The binder covers a largely hydrophobic surface on the NADP-binding domain of a 6-phosphogluconate dehydrogenase family protein from a Pelagibacteraceae bacterium. Leucine, isoleucine and methionine side chains from a helix and neighbouring strands form the middle of this patch, with polar residues and the N-terminal segment around its edge.

Target sequence: MVNFDEGLIMRIGFIGLGNVGGKLASNLFNNNFDLTVFDKDNEVLNQFKNKGTKVASSIEQLVSNNDILITCLPSPEACNEVIESSKGIAAYIKENQIWMEMSTTDEDQLKNMLYL

The binder is a nanobody, and its starting sequence is: QVQLVQSGGGLVQAGGSLRLSCAASVRSANIILMGWYRQAPGKQRELVADILGEIFPRYADSGKGRFTISRDNAKNTVYLQMNRLKPEDTAVYYCHAIYLDADEPDAWGQGTQVTVSS

A model of the two together, with the target as the first chain:
């Protein structure tokens, strides 16, 4: 197991555990990131929990407890719900957090979404 | 598949420094994690350091406090600055990249020998 500098905490919250997002989240977990995941689908969320991945009960909990937020969602409609709803990311995110939006976007758009 | 081209390395006396570089052959927007592994003869390849994006480095205990990783996405390049080198740091160092799409196989550089004499 790789040990990291205790003075640098990089807690990652990941939303969207579908076909693409689930594989990316698994890659981050397998590479020993401090990862907490969330999805509306409790079955997929429980699969990650059973593998030993930390899970969040809500978007608010995920945003509040992490330094980096990653979203990988299957549609613009899912993105809008996760981001813009009254209990979505936009309601809770703070200036000192980093948001990486990785839904099916082109290369330049992805770069523009890596910061708030 | 992106090609990773490494440079740097070589022979240095204990206490010396080396800087490793690794350039991706194409734009790296789909590469989420870049880092460095090393492998000494007869040993398993081990992580030395990696960096998520340009801003979240992680270091293995073996190089903590001595090594610094950085990434320049505009140049598609990752760097490893290695200071106060020890004979135990002697290994082949490999650049590593992980794609955003988990179905893409990881990319590896060709390897760069680092030799630290006592």
């Amino acid at each position: 197991m790789v040990n990291f500098d205790e003075g640098l905490i990089m807690r990652i919250g990941f939303i969207g555990l579908g076909n693409v997002g689930g594989k990316l989240a698994s890659n981050l977990f397998n590479n020993n990131f401090d990862l907490t995941v969330f999805d509306k689908d409790n079955e997929v969320l429980n699969q990650f929990k059973n593998k030993g991945t930390k899970v969040a009960s809500s978007i608010e909990q995920l945003v509040s407890n992490n330094d980096i937020l990653i979203t990988c969602l299957p549609s613009p409609e899912a993105c809008n719900e996760v981001i813009e709803s009254s209990k979505g990311i936009a309601a809770y995110i703070k200036e000192n957090q980093i948001w990486m939006e990785m839904s099916t976007t082109d290369e330049d758009q992805l770069k523009n979404m890596l910061y708030l | 598949q992106v090609q990773l081209v490494q440079s740097g390395g070589g022979l240095v006396q204990a206490g010396g420094s080396l800087r490793l570089s690794c350039a991706a052959s194409v734009r790296s927007a789909n590469i989420i994690l870049m880092g460095w592994y090393r492998q000494a003869p007869g040993k398993q390849r081990e992580l030395v350091a990696d960096i998520l994006g340009e801003i979240f480095p992680r270091y293995a205990d073996s190089g903590k406090g001595r090594f610094t990783i950085s990434r320049d996405n505009a140049k598609n390049t990752v760097y490893l600055q290695m200071n106060r080198l020890k004979p135990e740091d002697t290994a082949v160092y490999y650049c590593h990249a992980i794609y955003l799409d988990a179905d893409e196989p990881d990319a590896w550089g060709q390897g760069t020998q680092v030799t630290v004499s006592s």

Residues are numbered sequentially along each chain, without an antibody numbering scheme. Every structure and every change in binding described here is computed, and none has been measured. Each step mutates the parent sequence, meaning the best design so far, and is compared with it.

With p.Leu33Met/p.Tyr59Leu, predicted binding comes out about equal to that of the parent sequence. In CDR1, methionine rests against target Asn31 and Phe33 just as leucine does. In CDR2, Tyr59 only grazes the target, whereas Leu59 makes a backbone hydrogen bond with target Asp5. The binder shifts, gaining some contacts and losing others, and neither mutation is kept.

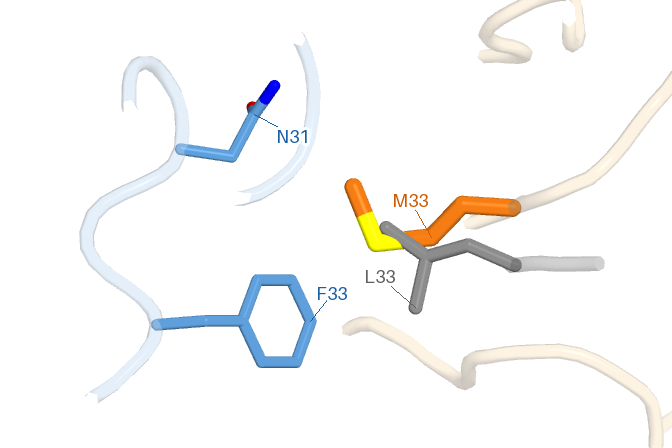
Binder p.Leu33Met beside target Asn31 and Phe33, with the old side chain gray, the new one orange and target residues blue. Each close-up shows one of several predicted models, with close polar atoms joined by dashes; the text follows the consensus of the predictions, so the two can differ.

Scoring p.Ile32Val suggests essentially unchanged binding to the target. Ile32 in CDR1 lies against target Leu24, Met100 and Met102. Valine, one carbon smaller, retains only Met102 as the binder shifts, so the other contacts appear dispensable in this setting. The parent sequence stays.

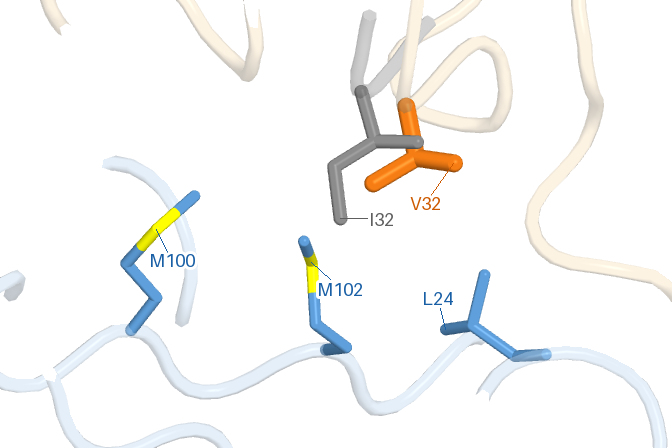
Binder p.Ile32Val with target Leu24, Met100 and Met102.

When p.Ile32Leu/p.Ile98Leu is applied, contact with the target should strengthen. Residue 32 keeps target Leu24 but exchanges the methionines for Asn27 and Leu28. In CDR3, residue 98 goes from skimming target Asn27 and Asn31 to packing against them. Leucine branches farther from the backbone than isoleucine, which may suit this helix face, though the two contributions cannot be separated. Both mutations are carried forward.

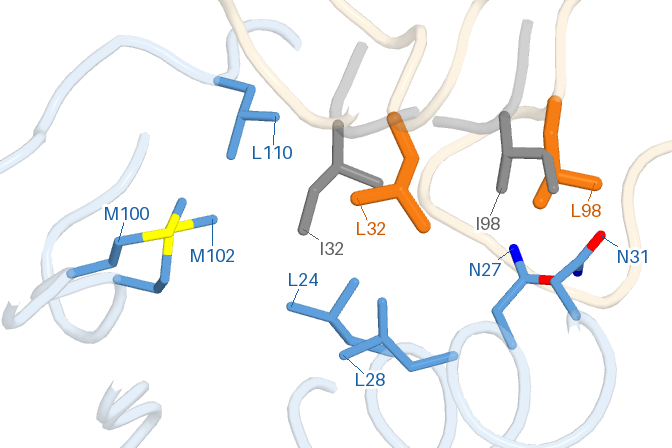
Binder p.Ile32Leu/p.Ile98Leu among target Leu24, Asn27, Leu28, Asn31, Met100 and Met102.

With p.Leu32Ile/p.Arg58Tyr, predicted binding comes out far weaker. In the parent sequence, Leu32 sits on the target helix, while Arg58 in CDR2 hydrogen-bonds to the backbone of target Asn31 and Asn32 and leans on Phe33. The variant has no reliable placement. Isoleucine at 32 is tolerated in the starting design, so suspicion falls on losing the arginine. The pair is discarded.

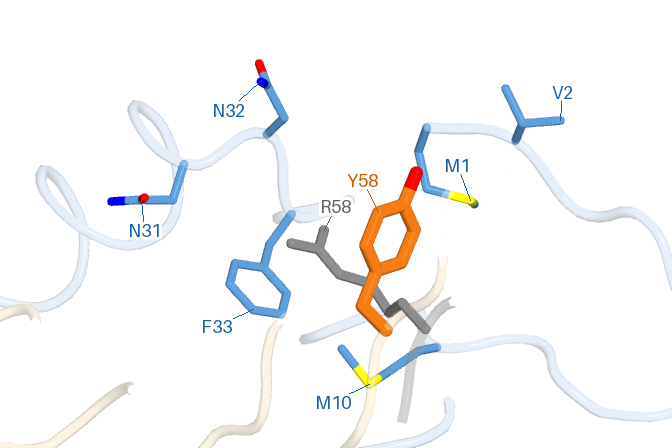
Binder p.Arg58Tyr near target Asn31, Asn32 and Phe33.

Scoring p.Gly53Ile/p.Glu54Gly suggests better binding. Gly53 in CDR2 merely brushes target Leu110, but isoleucine supplies a hydrophobic side chain that settles on target Met100. Residue 54 has no lasting contact before or after, although glycine there might help the loop adjust. The binder shifts, and both mutations join the parent sequence with their individual effects unresolved.

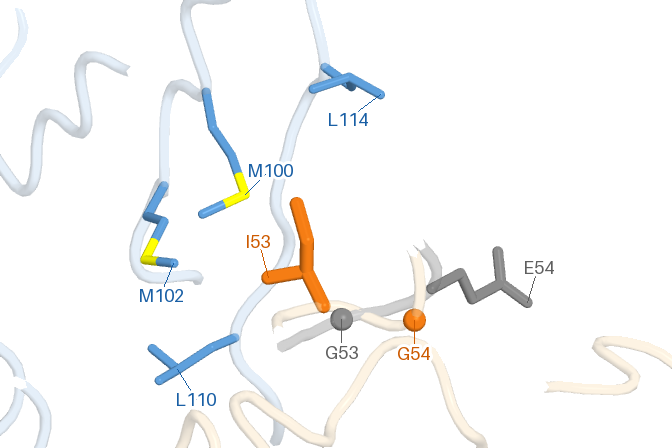
Binder p.Gly53Ile/p.Glu54Gly with target Met100, Met102, Leu110 and Leu114.

When p.His96Phe is applied, contact with the target should weaken. His96, at the base of CDR3, lightly touches target Asn31, and phenylalanine finds no stable partner. Histidine's polar ring may suit this spot better, but so faint a contact explains little. Histidine stays.

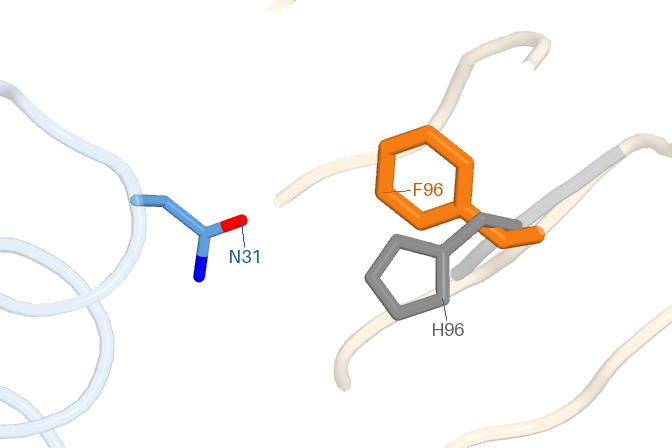
Binder p.His96Phe beside target Asn31.

With p.Leu32Ala/p.Tyr59Phe, predicted binding comes out far weaker. In the parent sequence, Leu32 packs against target Leu28 and Tyr59 just reaches target Val2 and Asn3, while the variant cannot be placed with confidence. Since an earlier variant tolerates losing Tyr59, stripping residue 32 to a methyl group is the likelier cause, though it is not tested alone. Neither mutation is kept.

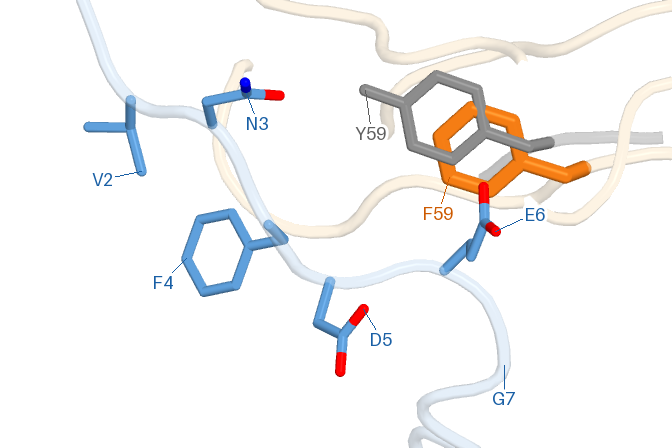
Binder p.Tyr59Phe alongside target Val2, Asn3, Phe4 and Asp5.

Scoring p.Arg58Leu suggests much poorer binding. Leucine is greasy enough for target Phe33, but its side chain cannot donate arginine's hydrogen bonds to the backbone of target Asn31 and Asn32, and no dependable complex emerges. This single mutation isolates the importance of Arg58, probably as a polar anchor at the end of the helix. Arginine is retained.

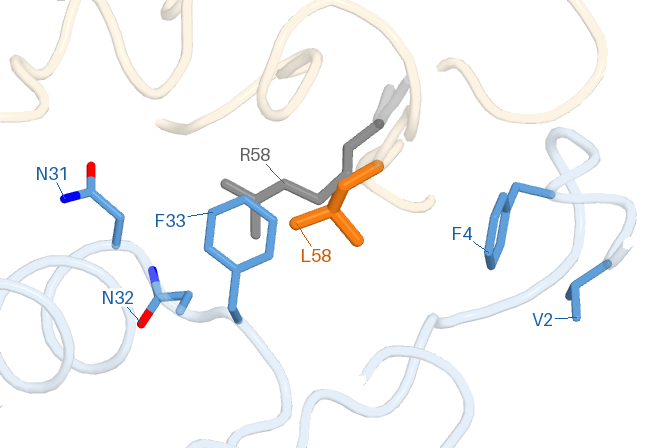
Binder p.Arg58Leu with target Val2, Phe4, Asn31, Asn32 and Phe33.

When p.Ala29Ser is applied, contact with the target should persist largely unchanged. In the current parent sequence, this CDR1 residue has no consistent partner on the target, and adding a hydroxyl does not give it one. The binder shifts without benefit, and alanine remains.

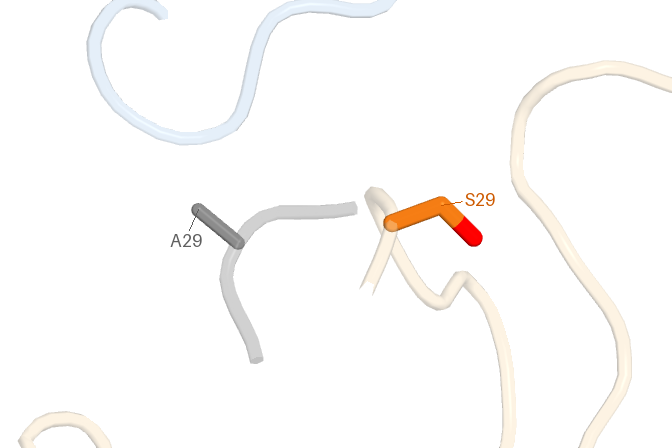
Binder p.Ala29Ser, with the old binder laid onto the new pose and no target residue near enough to draw.

With p.Phe56Leu/p.Arg58Tyr, predicted binding comes out far weaker. The parent sequence sets Phe56 of CDR2 against target Ile68 and Ile98, with Arg58 holding the backbone of target Asn31 and Asn32. The variant's position is uncertain. Losing arginine could account for the whole result, so this step says little about whether residue 56 must be aromatic. Both mutations are dropped.

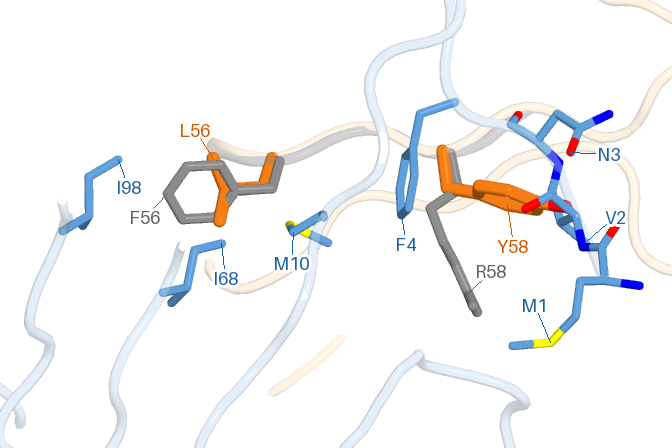
Binder p.Phe56Leu/p.Arg58Tyr laid onto the earlier design's pose, near target Val2, Phe4, Met10, Ile68 and Ile98.

Scoring p.Tyr99Ile suggests better binding. Either side chain at this CDR3 position only grazes target Leu24, so the effect is probably indirect. As the binder shifts, its Leu32 gains target Ile70 and Met102, and its framework Tyr37 hydrogen-bonds to target Asn31. In exchange, binder Leu33 leaves target Asn31, Arg58 loses its bond to target Asn32, and Ala102 stops packing against target Lys23. Ile99 is carried forward.

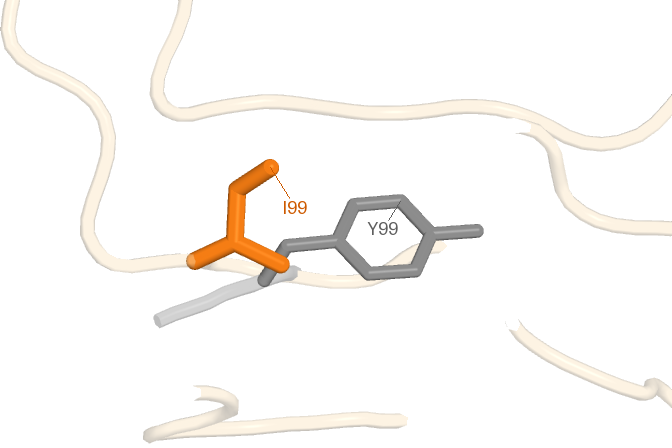
Binder p.Tyr99Ile, with no target residue close enough to be shown.

When p.Asp50Leu is applied, contact with the target should weaken sharply. Asp50 in CDR2 scarcely meets target Phe33, whereas leucine packs against it, so the contacts do not explain the loss. Aspartate may help organise the binder's own surface, perhaps by positioning Arg58, but that is conjecture. Asp50 stays.

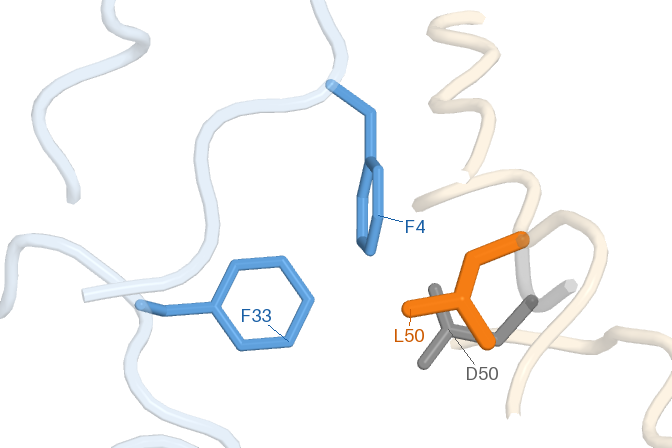
Binder p.Asp50Leu beside target Phe4 and Phe33.

With p.Ala102Glu/p.Asp106Glu, predicted binding comes out stronger. In CDR3, residue 102 keeps its backbone hydrogen bond with target Lys23, and the longer glutamate now rests on target Val20. Residue 106 remains at the fringe of target Asn27, while binder Leu98 loses target Leu24. The added reach at 102 is a plausible but unisolated cause, and both mutations are kept.

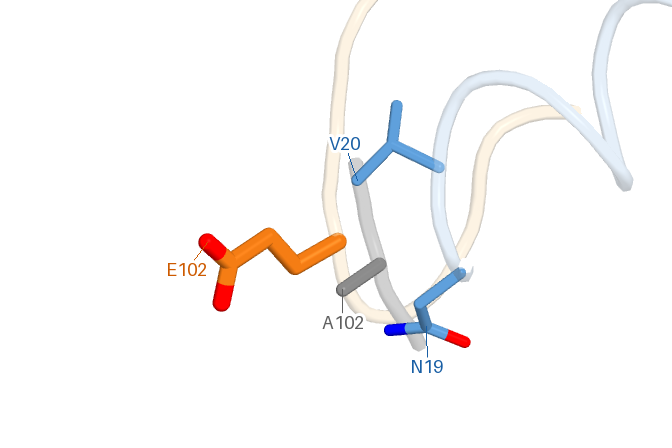
Binder p.Ala102Glu next to target Asn19 and Val20.

Scoring p.Asn30Tyr/p.Pro105Glu suggests poorer binding. In CDR1, Asn30 brushes target Met102, and the bulkier tyrosine adds only a faint touch on target Thr105. In CDR3, glutamate lies against target Lys23 as proline does, with no salt bridge appearing, and framework Leu47 loses target Val2. Removing proline may loosen the loop, but either mutation could be responsible. The parent sequence is unchanged.

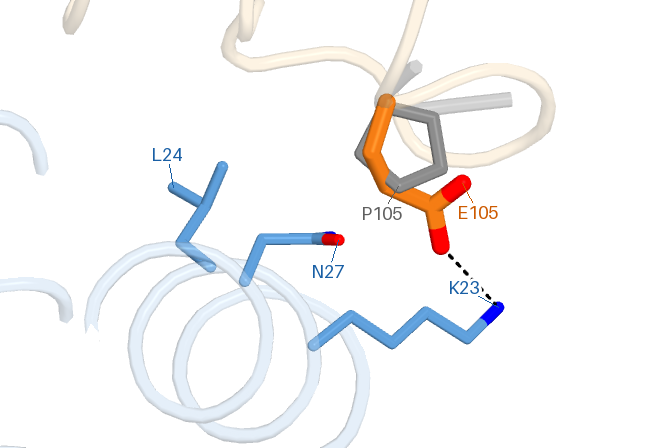
Binder p.Pro105Glu with target Lys23, Leu24 and Asn27.

When p.Leu100Ala is applied, contact with the target should strengthen. Leu100 in CDR3 presses on target Val20 and Met102, whereas alanine only skims them and Leu24. Meanwhile, binder Leu98 gains target Leu24 and Leu28, and binder Glu106 closes on target Asn27. The smaller side chain seems to let the loop seat more snugly along the helix. Ala100 enters the parent sequence.

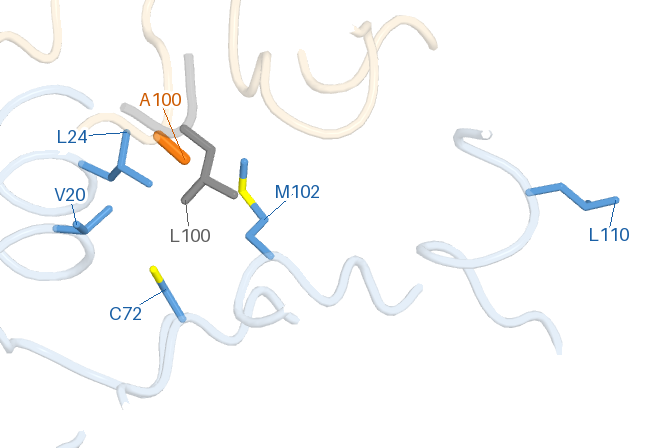
Binder p.Leu100Ala among target Val20, Leu24 and Met102.

With p.Leu52Trp/p.Arg58Gly, predicted binding comes out far weaker. Leu52 in CDR2 fits against target Met10, Ile12 and Phe33. Tryptophan instead meets target Leu24, Leu28, Ile70 and Met102 and hydrogen-bonds to Asn27, with the binder in a different orientation. Glycine gives up arginine's packing on target Val2 and Phe33 and its bond to the Asn31 backbone. That loss could suffice, leaving tryptophan's own effect unknown, and neither mutation is kept.

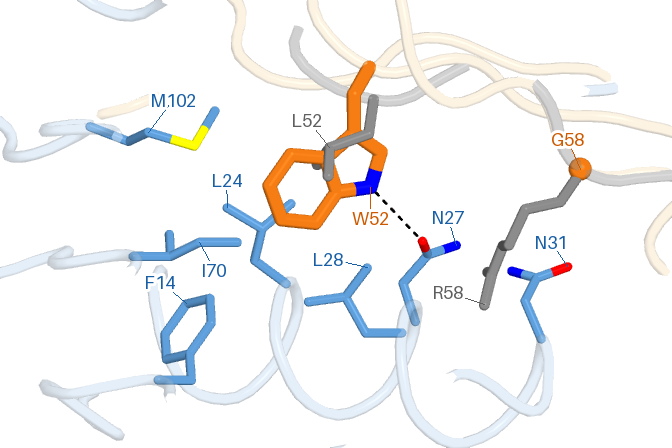
Binder p.Leu52Trp/p.Arg58Gly near target Leu24, Asn27, Leu28, Asn31, Ile70 and Met102, with the old binder laid onto the new pose.

The best design overall carries p.Ile32Leu/p.Gly53Ile/p.Glu54Gly/p.Ile98Leu/p.Tyr99Ile/p.Leu100Ala/p.Ala102Glu/p.Asp106Glu. It is predicted to bind far better than the starting design, through a confidently modelled interface.

Its sequence is: QVQLVQSGGGLVQAGGSLRLSCAASVRSANILLMGWYRQAPGKQRELVADILIGIFPRYADSGKGRFTISRDNAKNTVYLQMNRLKPEDTAVYYCHALIADEDEPEAWGQGTQVTVSS

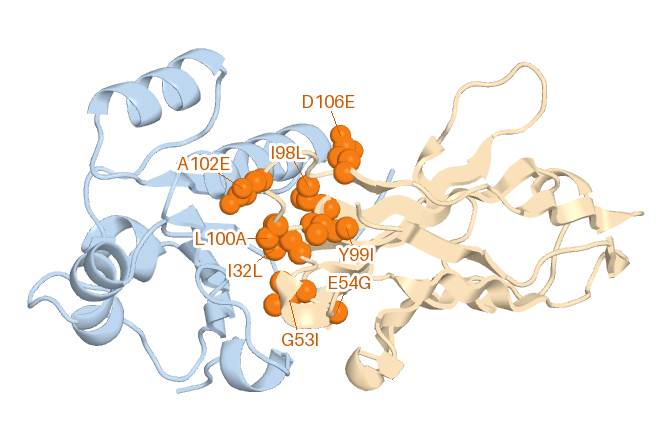
The final complex, with the target pale blue, the binder pale orange and side chains that differ from the start as orange spheres.

For this target, the predictions favor a hydrophobic centre built mostly from medium-sized side chains. Binder Leu32 covers target Leu24, Leu28, Ile70 and Met102, and binder Leu98 lies along the helix at Leu24, Asn27 and Leu28. In CDR2, Leu52 meets target Met10, Ile12 and Phe33, Ile53 meets Met100, and Phe56 meets Met10, Ile68 and Ile98.

At the rim, the predictions favor arginine at binder position 58, bonded to the backbone of target Asn31, along with the original Asp50 and His96. Binder Tyr37 also hydrogen-bonds to Asn31, while Tyr59 and Asp61 hold the target's N-terminus. CDR3 fares best with isoleucine at 99, a small residue at 100 and the glutamate pair at 102 and 106.

The changes to avoid are replacing Arg58, making positions 50 or 96 hydrophobic and, less certainly, shrinking residue 32 to alanine or combining Tyr30 with Glu105. Extra packing at one residue does not guarantee better predicted binding, because what appears to matter is how well its neighbours can then sit on the target.